# A nanobody on Acinetobacter flavin reductase: reading an interface change by change

The target is a flavin reductase from Acinetobacter, an enzyme that uses a nicotinamide cofactor to reduce flavin; the chain studied may be one domain of it. The binder is a nanobody, a single antibody domain that reaches its target mainly through three loops, CDR1 to CDR3. Residues in both chains are numbered sequentially from the first one shown, so the nanobody numbers follow no antibody scheme.

Target sequence: MDIQIFRQAMSMLGAAVNVVTTDGNHGKGGFTATAVCSVSDSPATILFCLNKKNAQFDIFFNNETFAVNVLSSEHEQVSNYFGGSIAASIEDRFSIAEWKKGYNKAPVLTNSLCSIECKIVERKFLATHCIFFCEVTYIHIGNPSANLLYFNRKYHNISLDRH

Starting nanobody sequence: QVQLVESGGGLVQAGGSLRLSCGASGTIFILDFMGWYRQASGKQRELVASIIINGITAYADSVKGRFTISRDNAKNTVYLQMNSLKPEDTAVYYCKANTKEDRKILEYWGQGTQVTVSS

Predicted complex (target, then binder):
């Protein structure tokens, strides 16, 4: 399988952009993610995926609590600065937005569309990634605004309502 | 060894403007992350603005629309244009730059330049 053809195909799979955060015994971290998915509502369960080569992998793998922060159209700079390729420190990344401490200690973006606090249930290694299955523990409802989407390697905005 | 030197600070009246510069020496490579933090007396330092090598910028909400960050990659220099200055912008402004070596981020800080905005 040609990796470039696969990546091209995945770029057509439009996805909501999120920042997954943690702050626990093994440190504070955050990364931009599109591989986030609902698994079940009984109990409320989600997953996210993280590359084992990501510099923050050990922090996320060894911590047990997380927040999934769903980004709005206002958060393109947040998405960029939590991306894996830039030479930004943890302080640099978290300094570009306003965060509050979640009930599980994970950083919660104060103006997200919503933020989902969760705790680890199961980890599964598959190929280059670890899949983190997490039970939802609390949901912060944000203010409605346009969603930030990633499609064809570009950001797009989808309005909640059109009047 | 990378060294950062800030310039352009000073005293200015409210509504005025200043332009800060920060030049890097001690490297032939273009620094990836460059930016400005500030620290007012008795407060924690905060990010003011940053710019990465491909030109993507970020700003603190308190300065959006008033401050503009830019960089000259050939000179390894970052600039902060500060317009419509307010007394609450009074702080020591620190230049920051980062490089990436393998998977390690190396951080460099300037000595700081005082900006004072009188009412």
């Amino acid at each position: 399988m040609d990796i470039q053809i696969f990546r091209q195909a995945m770029s057509m799979l439009g996805a909501a952009v999120n920042v997954v955060t943690t702050d626990g015994n093994h440190g504070k971290g955050g990364f931009t993610a599109t591989a986030v998915c609902s698994v079940s509502d009984s109990p409320a369960t989600i997953l996210f995926c993280l590359n084992k080569k990501n510099a923050q992998f050990d922090i996320f793998f060894n911590n047990e609590t997380f927040a999934v922060n769903v980004l709005s159209s206002e958060h393109e700079q947040v998405s960029n600065y939590f991306g894996g390729s830039i030479a930004a420190s943890i302080e640099d990344r978290f300094s570009i937005a306003e965060w509050k401490k979640g009930y599980n200690k994970a950083p919660v973006l104060t103006n997200s569309l919503c933020s989902i606090e969760c705790k680890i249930v199961e980890r599964k290694f598959l190929a280059t990634h670890c899949i983190f299955f997490c039970e939802v523990t609390y949901i912060h409802i944000g203010n409605p605004s346009a969603n930030l989407l990633y499609f064809n390697r570009k950001y797009h905005n989808i309005s909640l309502d059109r009047h | 060894q990378v060294q950062l030197v800030e310039s352009g600070g000073g005293l200015v009246q409210a509504g005025g403007s200043l332009r800060l510069s920060c030049g890097a020496s001690g490297t032939i490579f273009i620094l990836d992350f460059m930016g400005w933090y500030r620290q007012a007396s008795g407060k924690q330092r905060e990010l003011v603005a940053s710019i990465i090598i491909n030109g993507i910028t970020a700003y603190a909400d308190s300065v959006k629309g008033r401050f503009t960050i830019s960089r000259d990659n050939a000179k390894n220099t970052v600039y902060l244009q500060m317009n419509s200055l307010k007394p609450e912008d009074t702080a020591v402004y620190y230049c920051k730059a980062n490089t990436k070596e393998d998977r390690k981020i190396l951080e460099y800080w300037g000595q700081g330049t005082q900006v004072t905005v009188s009412s």

The site joins helices to loops. Its helices offer Q77, N80, the aromatic Y81, the acidic pair E91 and D92, then S95 and I96. Its loops offer K52, K53 and A55, and a run of mostly small residues from G84 to S89.

The starting nanobody covers this site with all three loops and part of its framework. In CDR1, D32 meets A87 and F33 lies against Y81, A88 and D92. In the framework, R45 forms a salt bridge with E91. In CDR2, S50, I52, I56 and A58 gather around Y81. In CDR3, K96 pairs with D92, while N98, I105 and E107 line the stretch from A87 to D92.

Both the structures and the effects described here are computed, judged from predicted models of the interface, and none has been measured. Each mutant is compared with the parent sequence, meaning the best design up to that point.

## S50G with K100R

This mutant carries two changes. S50, in CDR2, hydrogen-bonds to the target's Y81 through both backbone and side chain, and also packs against it. K100, in CDR3, only grazes G84, S85 and A87.

For binding to the target, the pair is predicted to be detrimental, so the parent sequence stays as it was. G50 keeps only the backbone hydrogen bond to Y81. R100 gains a side-chain hydrogen bond to the backbone of I86 and packs on A87. Glycine has no side chain with which to replace what serine gave Y81, which may outweigh the arginine's gains, though the two changes are not separated.

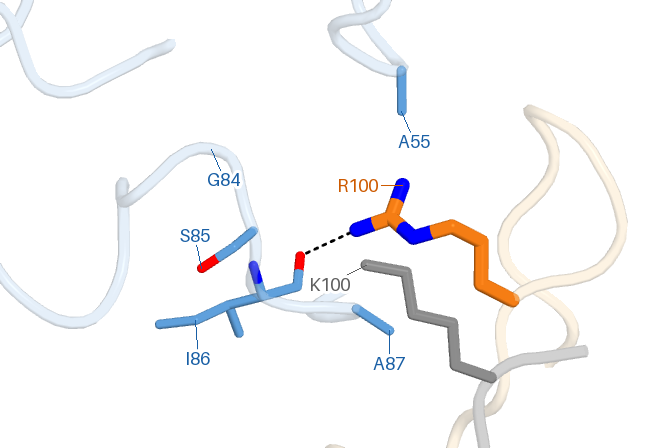
K100R in close-up, with the old side chain in gray, the new one in orange and target residues A55, G84, S85, I86 and A87 in blue. The close-ups each come from a single predicted structure, whose polar contacts are dashed; a bond that most other predictions lack is treated as absent in the text.

## I52N with E101P

I52, in CDR2, packs against the target's Y81 and I86. E101, in CDR3, has no lasting contact with the target. The mutant places a polar asparagine at 52 and a proline at 101.

Scored against the parent sequence, its predicted binding is judged far worse, and neither change is kept. The model does not place either new residue reliably, so no new contacts can be read. Proline stiffens a backbone and may disturb CDR3, but this mutant cannot show which change does the harm.

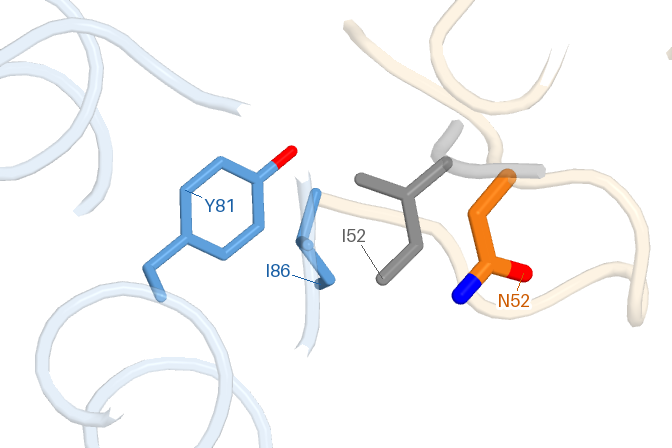
I52N in close-up, with target residues Y81 and I86.

## K100R with E101P

Arginine at 100 returns, this time beside proline at 101. In the parent sequence, K100 touches G84, S85 and A87 lightly, and E101 makes no steady contact.

When introduced into this binder, the pair is predicted to impair binding severely, and the parent sequence is retained. Neither residue has a dependable position in the model. K100R was placed with clear contacts when it accompanied S50G, and E101P is common to this mutant and the previous one. Suspicion therefore falls on the rigid proline, although it has not been tested alone.

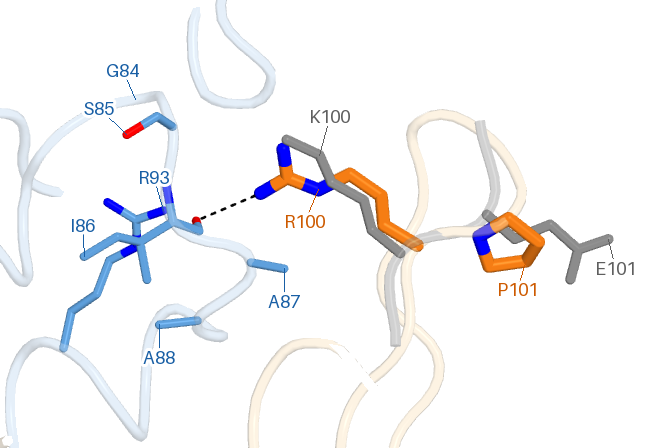
K100R and E101P in close-up, with target residues G84, S85, I86, A87, A88 and R93.

## I28T

I28 sits in CDR1 and has no steady contact with the target. The change swaps a greasy side chain for a smaller, polar one.

This binder carrying I28T is predicted to outperform the parent sequence, so T28 is carried forward. The new residue makes no steady contact either. The contacts at this position therefore do not explain the gain, and any benefit would have to be indirect.

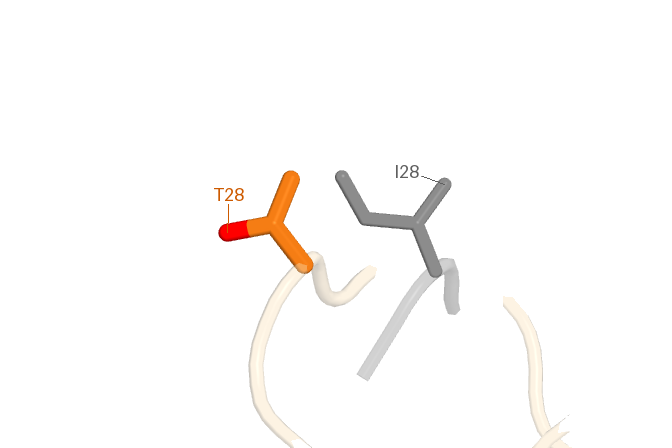
I28T in close-up, where no target residue lies close enough to be drawn.

## T57M with E107H

T57, in CDR2, brushes Q77. E107, near the end of CDR3, hydrogen-bonds to S89 and packs on it, while its negative charge lies close to that of the target's E91.

For binding to the target, this pair is predicted to be strongly detrimental, and the parent sequence remains the one with T28. M57 still does no more than brush Q77. H107 is left with only a slight touch on S89, and the neighbouring I105 stops packing there too. The weakened hold on S89 is a plausible cause, and removing a like charge near E91 evidently does not make up for it. The changes were made together, so the blame cannot be assigned firmly.

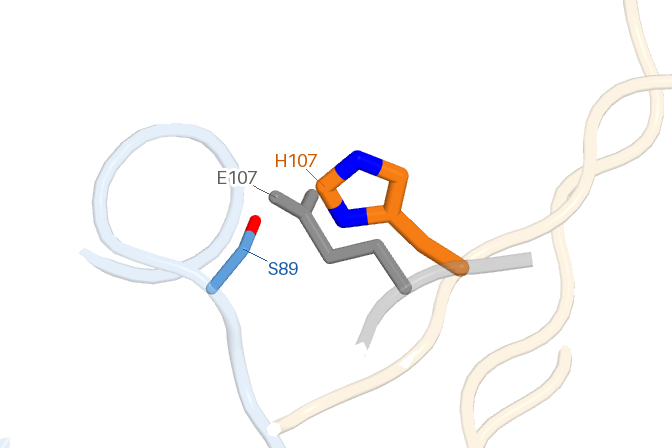
E107H in close-up, with target residue S89.

## D32S

D32, in CDR1, uses its side chain to hydrogen-bond to the backbone of A87, and it packs on the same residue. Serine is also polar, but shorter and uncharged.

Tested against the parent sequence, the D32S mutant is judged far worse in predicted binding, and D32 stays. The model gives S32 no trustworthy position. Serine can still form hydrogen bonds, so the likelier problem is its shorter reach or its missing charge.

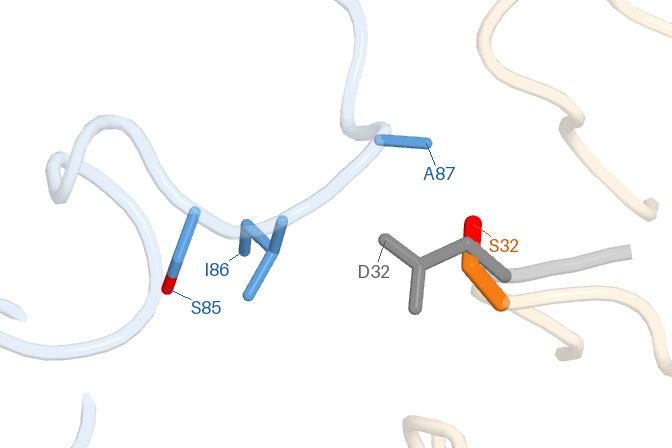
D32S in close-up, with target residues S85, I86 and A87.

## R103F

R103, in CDR3, hydrogen-bonds through its side chain to the backbone of K53 and packs against that lysine. Phenylalanine offers bulk and an aromatic ring, but no polar group.

When introduced into this binder, R103F is predicted to impair binding greatly, and R103 is retained. F103 cannot be placed with confidence. The probable reason is that its side chain cannot supply the hydrogen bond to K53.

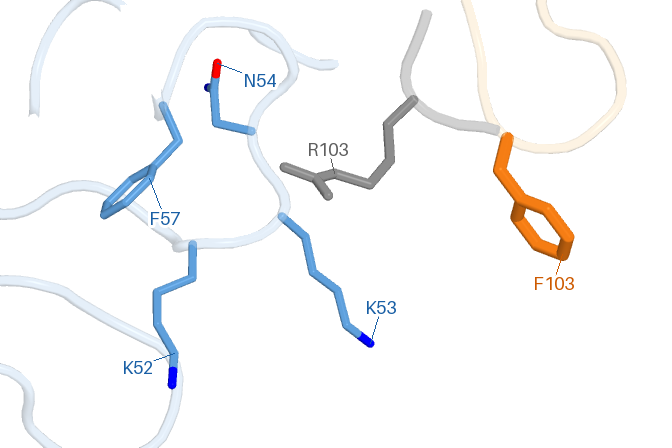
R103F in close-up, with the mutant laid onto the parent's pose and target residues K52, K53, N54 and F57.

## Y59A

Y59 lies at the end of CDR2, where it makes only a slight contact with Q77. Alanine removes nearly all of the side chain.

This binder carrying Y59A is predicted to match the parent sequence, which is left unchanged. A59 has no steady contact. Nearby, S50 gains a backbone hydrogen bond to Y81, I52 packs on Y81 and I56 packs on Q77. These small gains may offset the little that the tyrosine contributed.

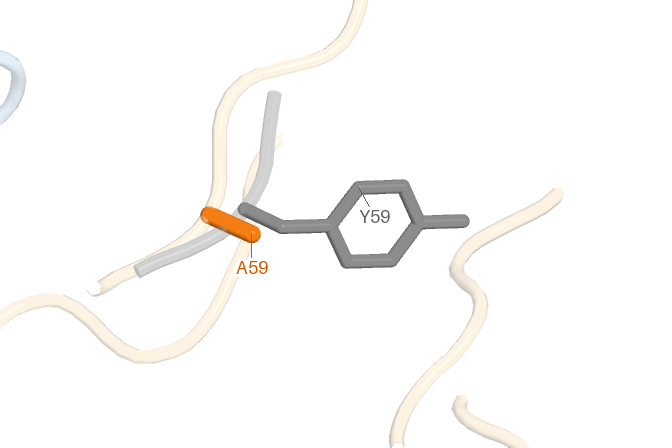
Y59A in close-up, where no target residue lies close enough to be drawn.

## Y59L with E107H

Histidine at 107 appears again, now with leucine at 59. Y59 barely reaches Q77, whereas E107 both hydrogen-bonds to S89 and packs on it, close to the like charge of E91.

For binding to the target, the combination is expected to be highly detrimental, and both original residues stay. Neither new side chain is positioned reliably. Y59A was tolerated and E107H is present in both of its failed pairs, so losing E107 is the more likely cause. Leucine at 59 has not been judged alone.

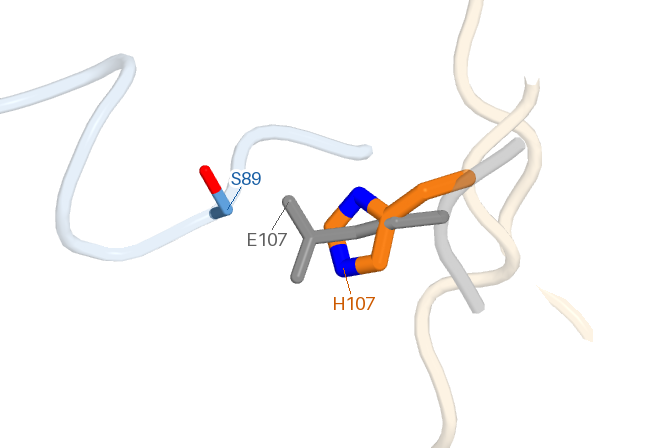
E107H in close-up, as it appears beside Y59L, with target residue S89.

## I105Y

I105, in CDR3, packs on the target's A87 and S89, two small residues. Tyrosine is larger and brings an aromatic ring with a hydroxyl group.

Compared with the parent sequence, the I105Y mutant is judged far worse in predicted binding, so I105 remains. No reliable contacts can be read for Y105. Its extra size may not fit where isoleucine sits against A87 and S89.

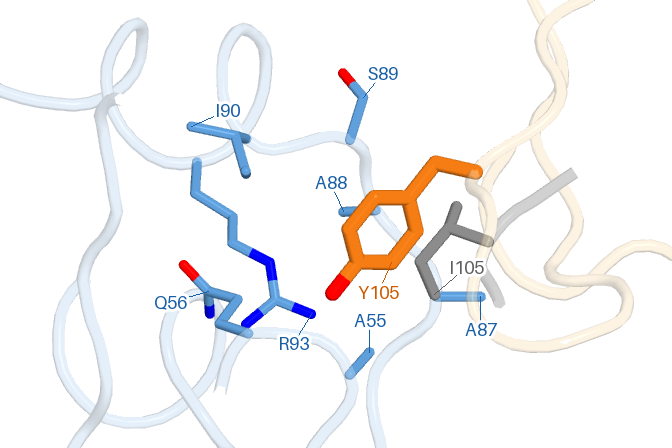
I105Y in close-up, with target residues A55, Q56, A87, A88, S89, I90 and R93.

## T99L

T99, in CDR3, makes a faint contact with A87. Leucine is bulkier and wholly nonpolar.

When introduced into this binder, T99L is predicted to have no real effect on binding, and the parent sequence keeps T99. L99 has no steady contact, and its neighbours lose some of theirs: N98 no longer packs on A87, K100 gives up its hydrogen bond to the backbone of G84, and I105 no longer packs on S89. The contacts do not explain why these losses appear to cost so little.

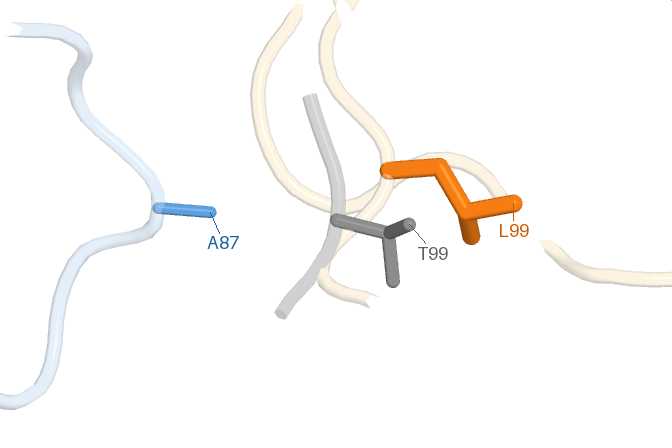
T99L in close-up, with target residue A87.

## F33L with K100P

F33, in CDR1, packs against Y81, A88 and D92. K100, in the current parent, hydrogen-bonds through its side chain to the backbone of G84. The mutant replaces them with leucine and proline.

This binder carrying both changes is predicted to fall far behind the parent sequence, and neither is adopted. The model leaves both residues without a credible placement. Leucine lacks the aromatic ring and proline lacks lysine's hydrogen-bonding group, so either change could contribute.

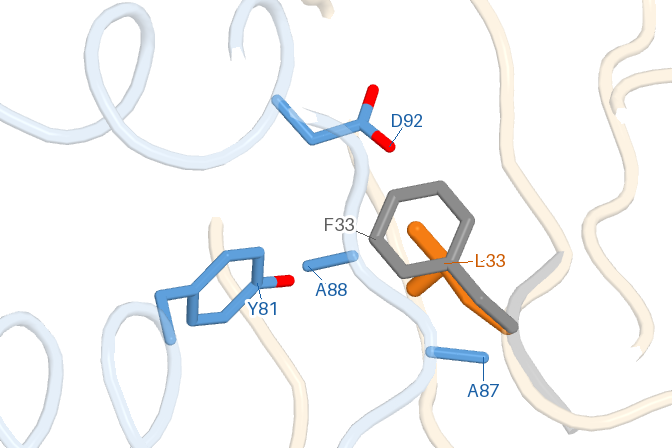
F33L in close-up, with the mutant laid onto the parent's pose and target residues Y81, A87, A88 and D92.

## I52Y with R103I

I52 now packs on I86 alone. R103 holds K53 through packing and a side-chain hydrogen bond to its backbone. Here 52 becomes tyrosine and 103 becomes isoleucine.

For binding to the target, the pair is predicted to be severely detrimental, and the parent sequence stands. Neither residue is placed with confidence. Like phenylalanine, isoleucine cannot replace the arginine's hydrogen bond, which may account for much of the loss. The part played by Y52 remains unknown.

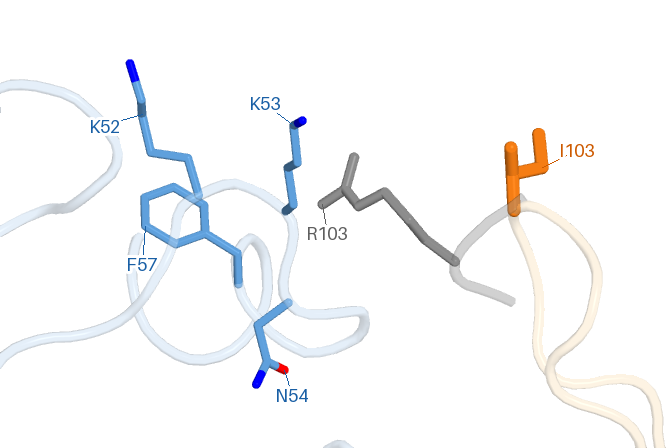
R103I in close-up, with the mutant laid onto the parent's pose and target residues K52, K53, N54 and F57.

## K96P

K96 opens CDR3. It forms a salt bridge with D92, packs on it, and hydrogen-bonds to S89. Proline has neither a charge nor a polar side chain.

Set against the parent sequence, the K96P mutant is judged far worse in predicted binding, and K96 is kept. P96 has no dependable pose. The likely reason is the loss of a positive charge facing the acidic D92.

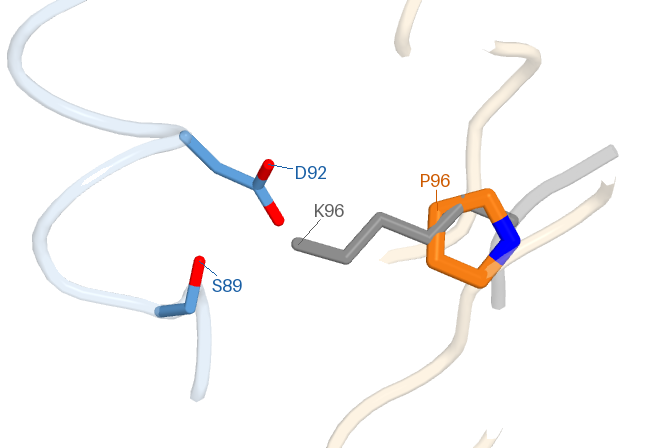
K96P in close-up, with target residues S89 and D92.

## I52N with D102G

Asparagine returns at 52, replacing the isoleucine that packs on I86. Its partner this time is D102G, in CDR3, where the aspartate has no steady contact with the target.

When introduced into this binder, the pair is predicted to improve binding, and N52 and G102 both join T28 in the parent sequence. N52 only grazes I86, and G102 touches nothing steadily. Elsewhere, K100 begins to pack on A87, while Y37 stops packing on E91. The K100 contact may help, but the contacts do not fully explain the gain or divide it between the two changes. They do show that asparagine at 52 can be accommodated, despite the failure of I52N with E101P.

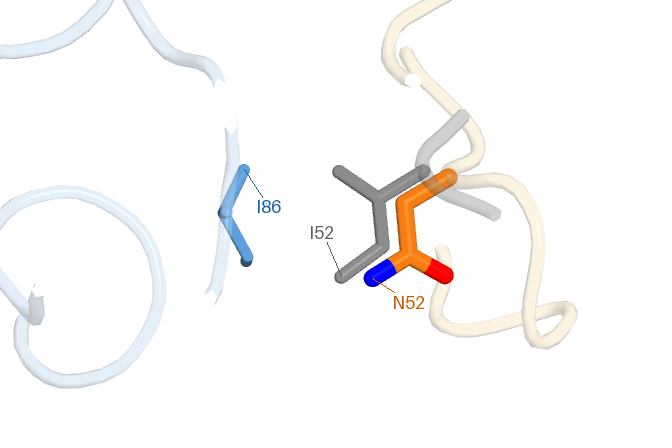
I52N in close-up, as it appears beside D102G, with target residue I86.

## K96N

K96 still forms its salt bridge with D92, packs on it and hydrogen-bonds to S89. Asparagine keeps a polar side chain but is shorter and carries no charge.

This binder carrying K96N is predicted to fall far short of the parent sequence, so K96 stays. N96 is not placed reliably. As with proline, the positive charge opposite D92 is gone, and polarity alone does not seem to replace it.

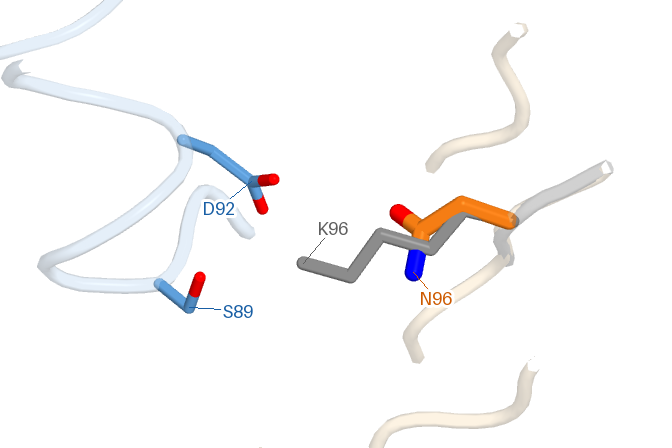
K96N in close-up, with the mutant laid onto the parent's pose and target residues S89 and D92.

## The resulting design

The best design overall carries I28T, I52N and D102G, and its predicted binding is far better than that of the starting nanobody. Its modelled interface, held with moderate confidence, keeps the salt bridges from K96 to D92 and from R45 to E91. R103 remains on K53, and K100 both packs on A87 and hydrogen-bonds to the backbone of G84.

Final nanobody sequence: QVQLVESGGGLVQAGGSLRLSCGASGTTFILDFMGWYRQASGKQRELVASININGITAYADSVKGRFTISRDNAKNTVYLQMNSLKPEDTAVYYCKANTKEGRKILEYWGQGTQVTVSS

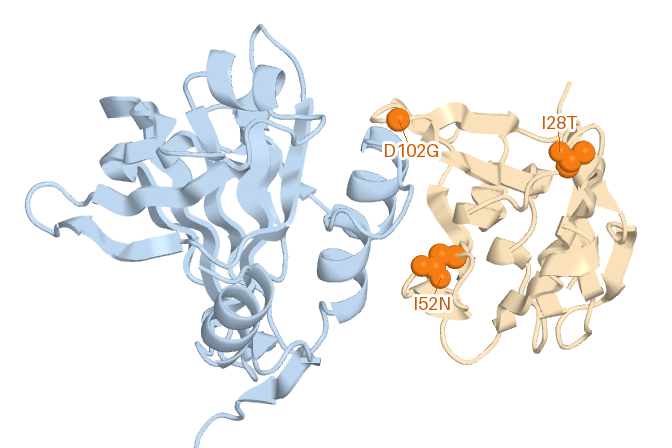
The whole final complex, with the target in pale blue, the binder in pale orange, and the side chains that differ from the start as orange spheres.

## What this target wants from a binder

The predictions favor a binder that answers the target's acidic helix with positive charge. Position 96 is the clearest case: lysine meets D92 and S89, and both uncharged replacements fail badly. R45 makes a similar pairing with E91, though it was never varied.

Around A87, the predictions favor keeping aspartate at 32, since even serine is a poor substitute, and a medium-sized nonpolar side chain at 105, where tyrosine fails. At 103, a side chain that can hydrogen-bond to the backbone of K53 is preferred; phenylalanine fails alone, and isoleucine fails in a pair. Glutamate at 107 also looks worth keeping for its hold on S89, despite the acidic residues nearby, but histidine was tried there only in company. The same doubt covers the aromatic ring at 33 and the serine at 50, both of which face Y81.

Other positions are more forgiving. Alanine at 59 and leucine at 99 are predicted to be neutral, and asparagine at 52 is accepted alongside glycine at 102. Threonine at 28 helps without touching the target, a reminder that useful changes can lie outside the contact surface.

What to avoid is loss of charge at 96, loss of hydrogen bonding at 103, and added bulk at 105. Proline within CDR3 also deserves caution: every mutant containing one is predicted to be far worse, although only K96P was tested alone.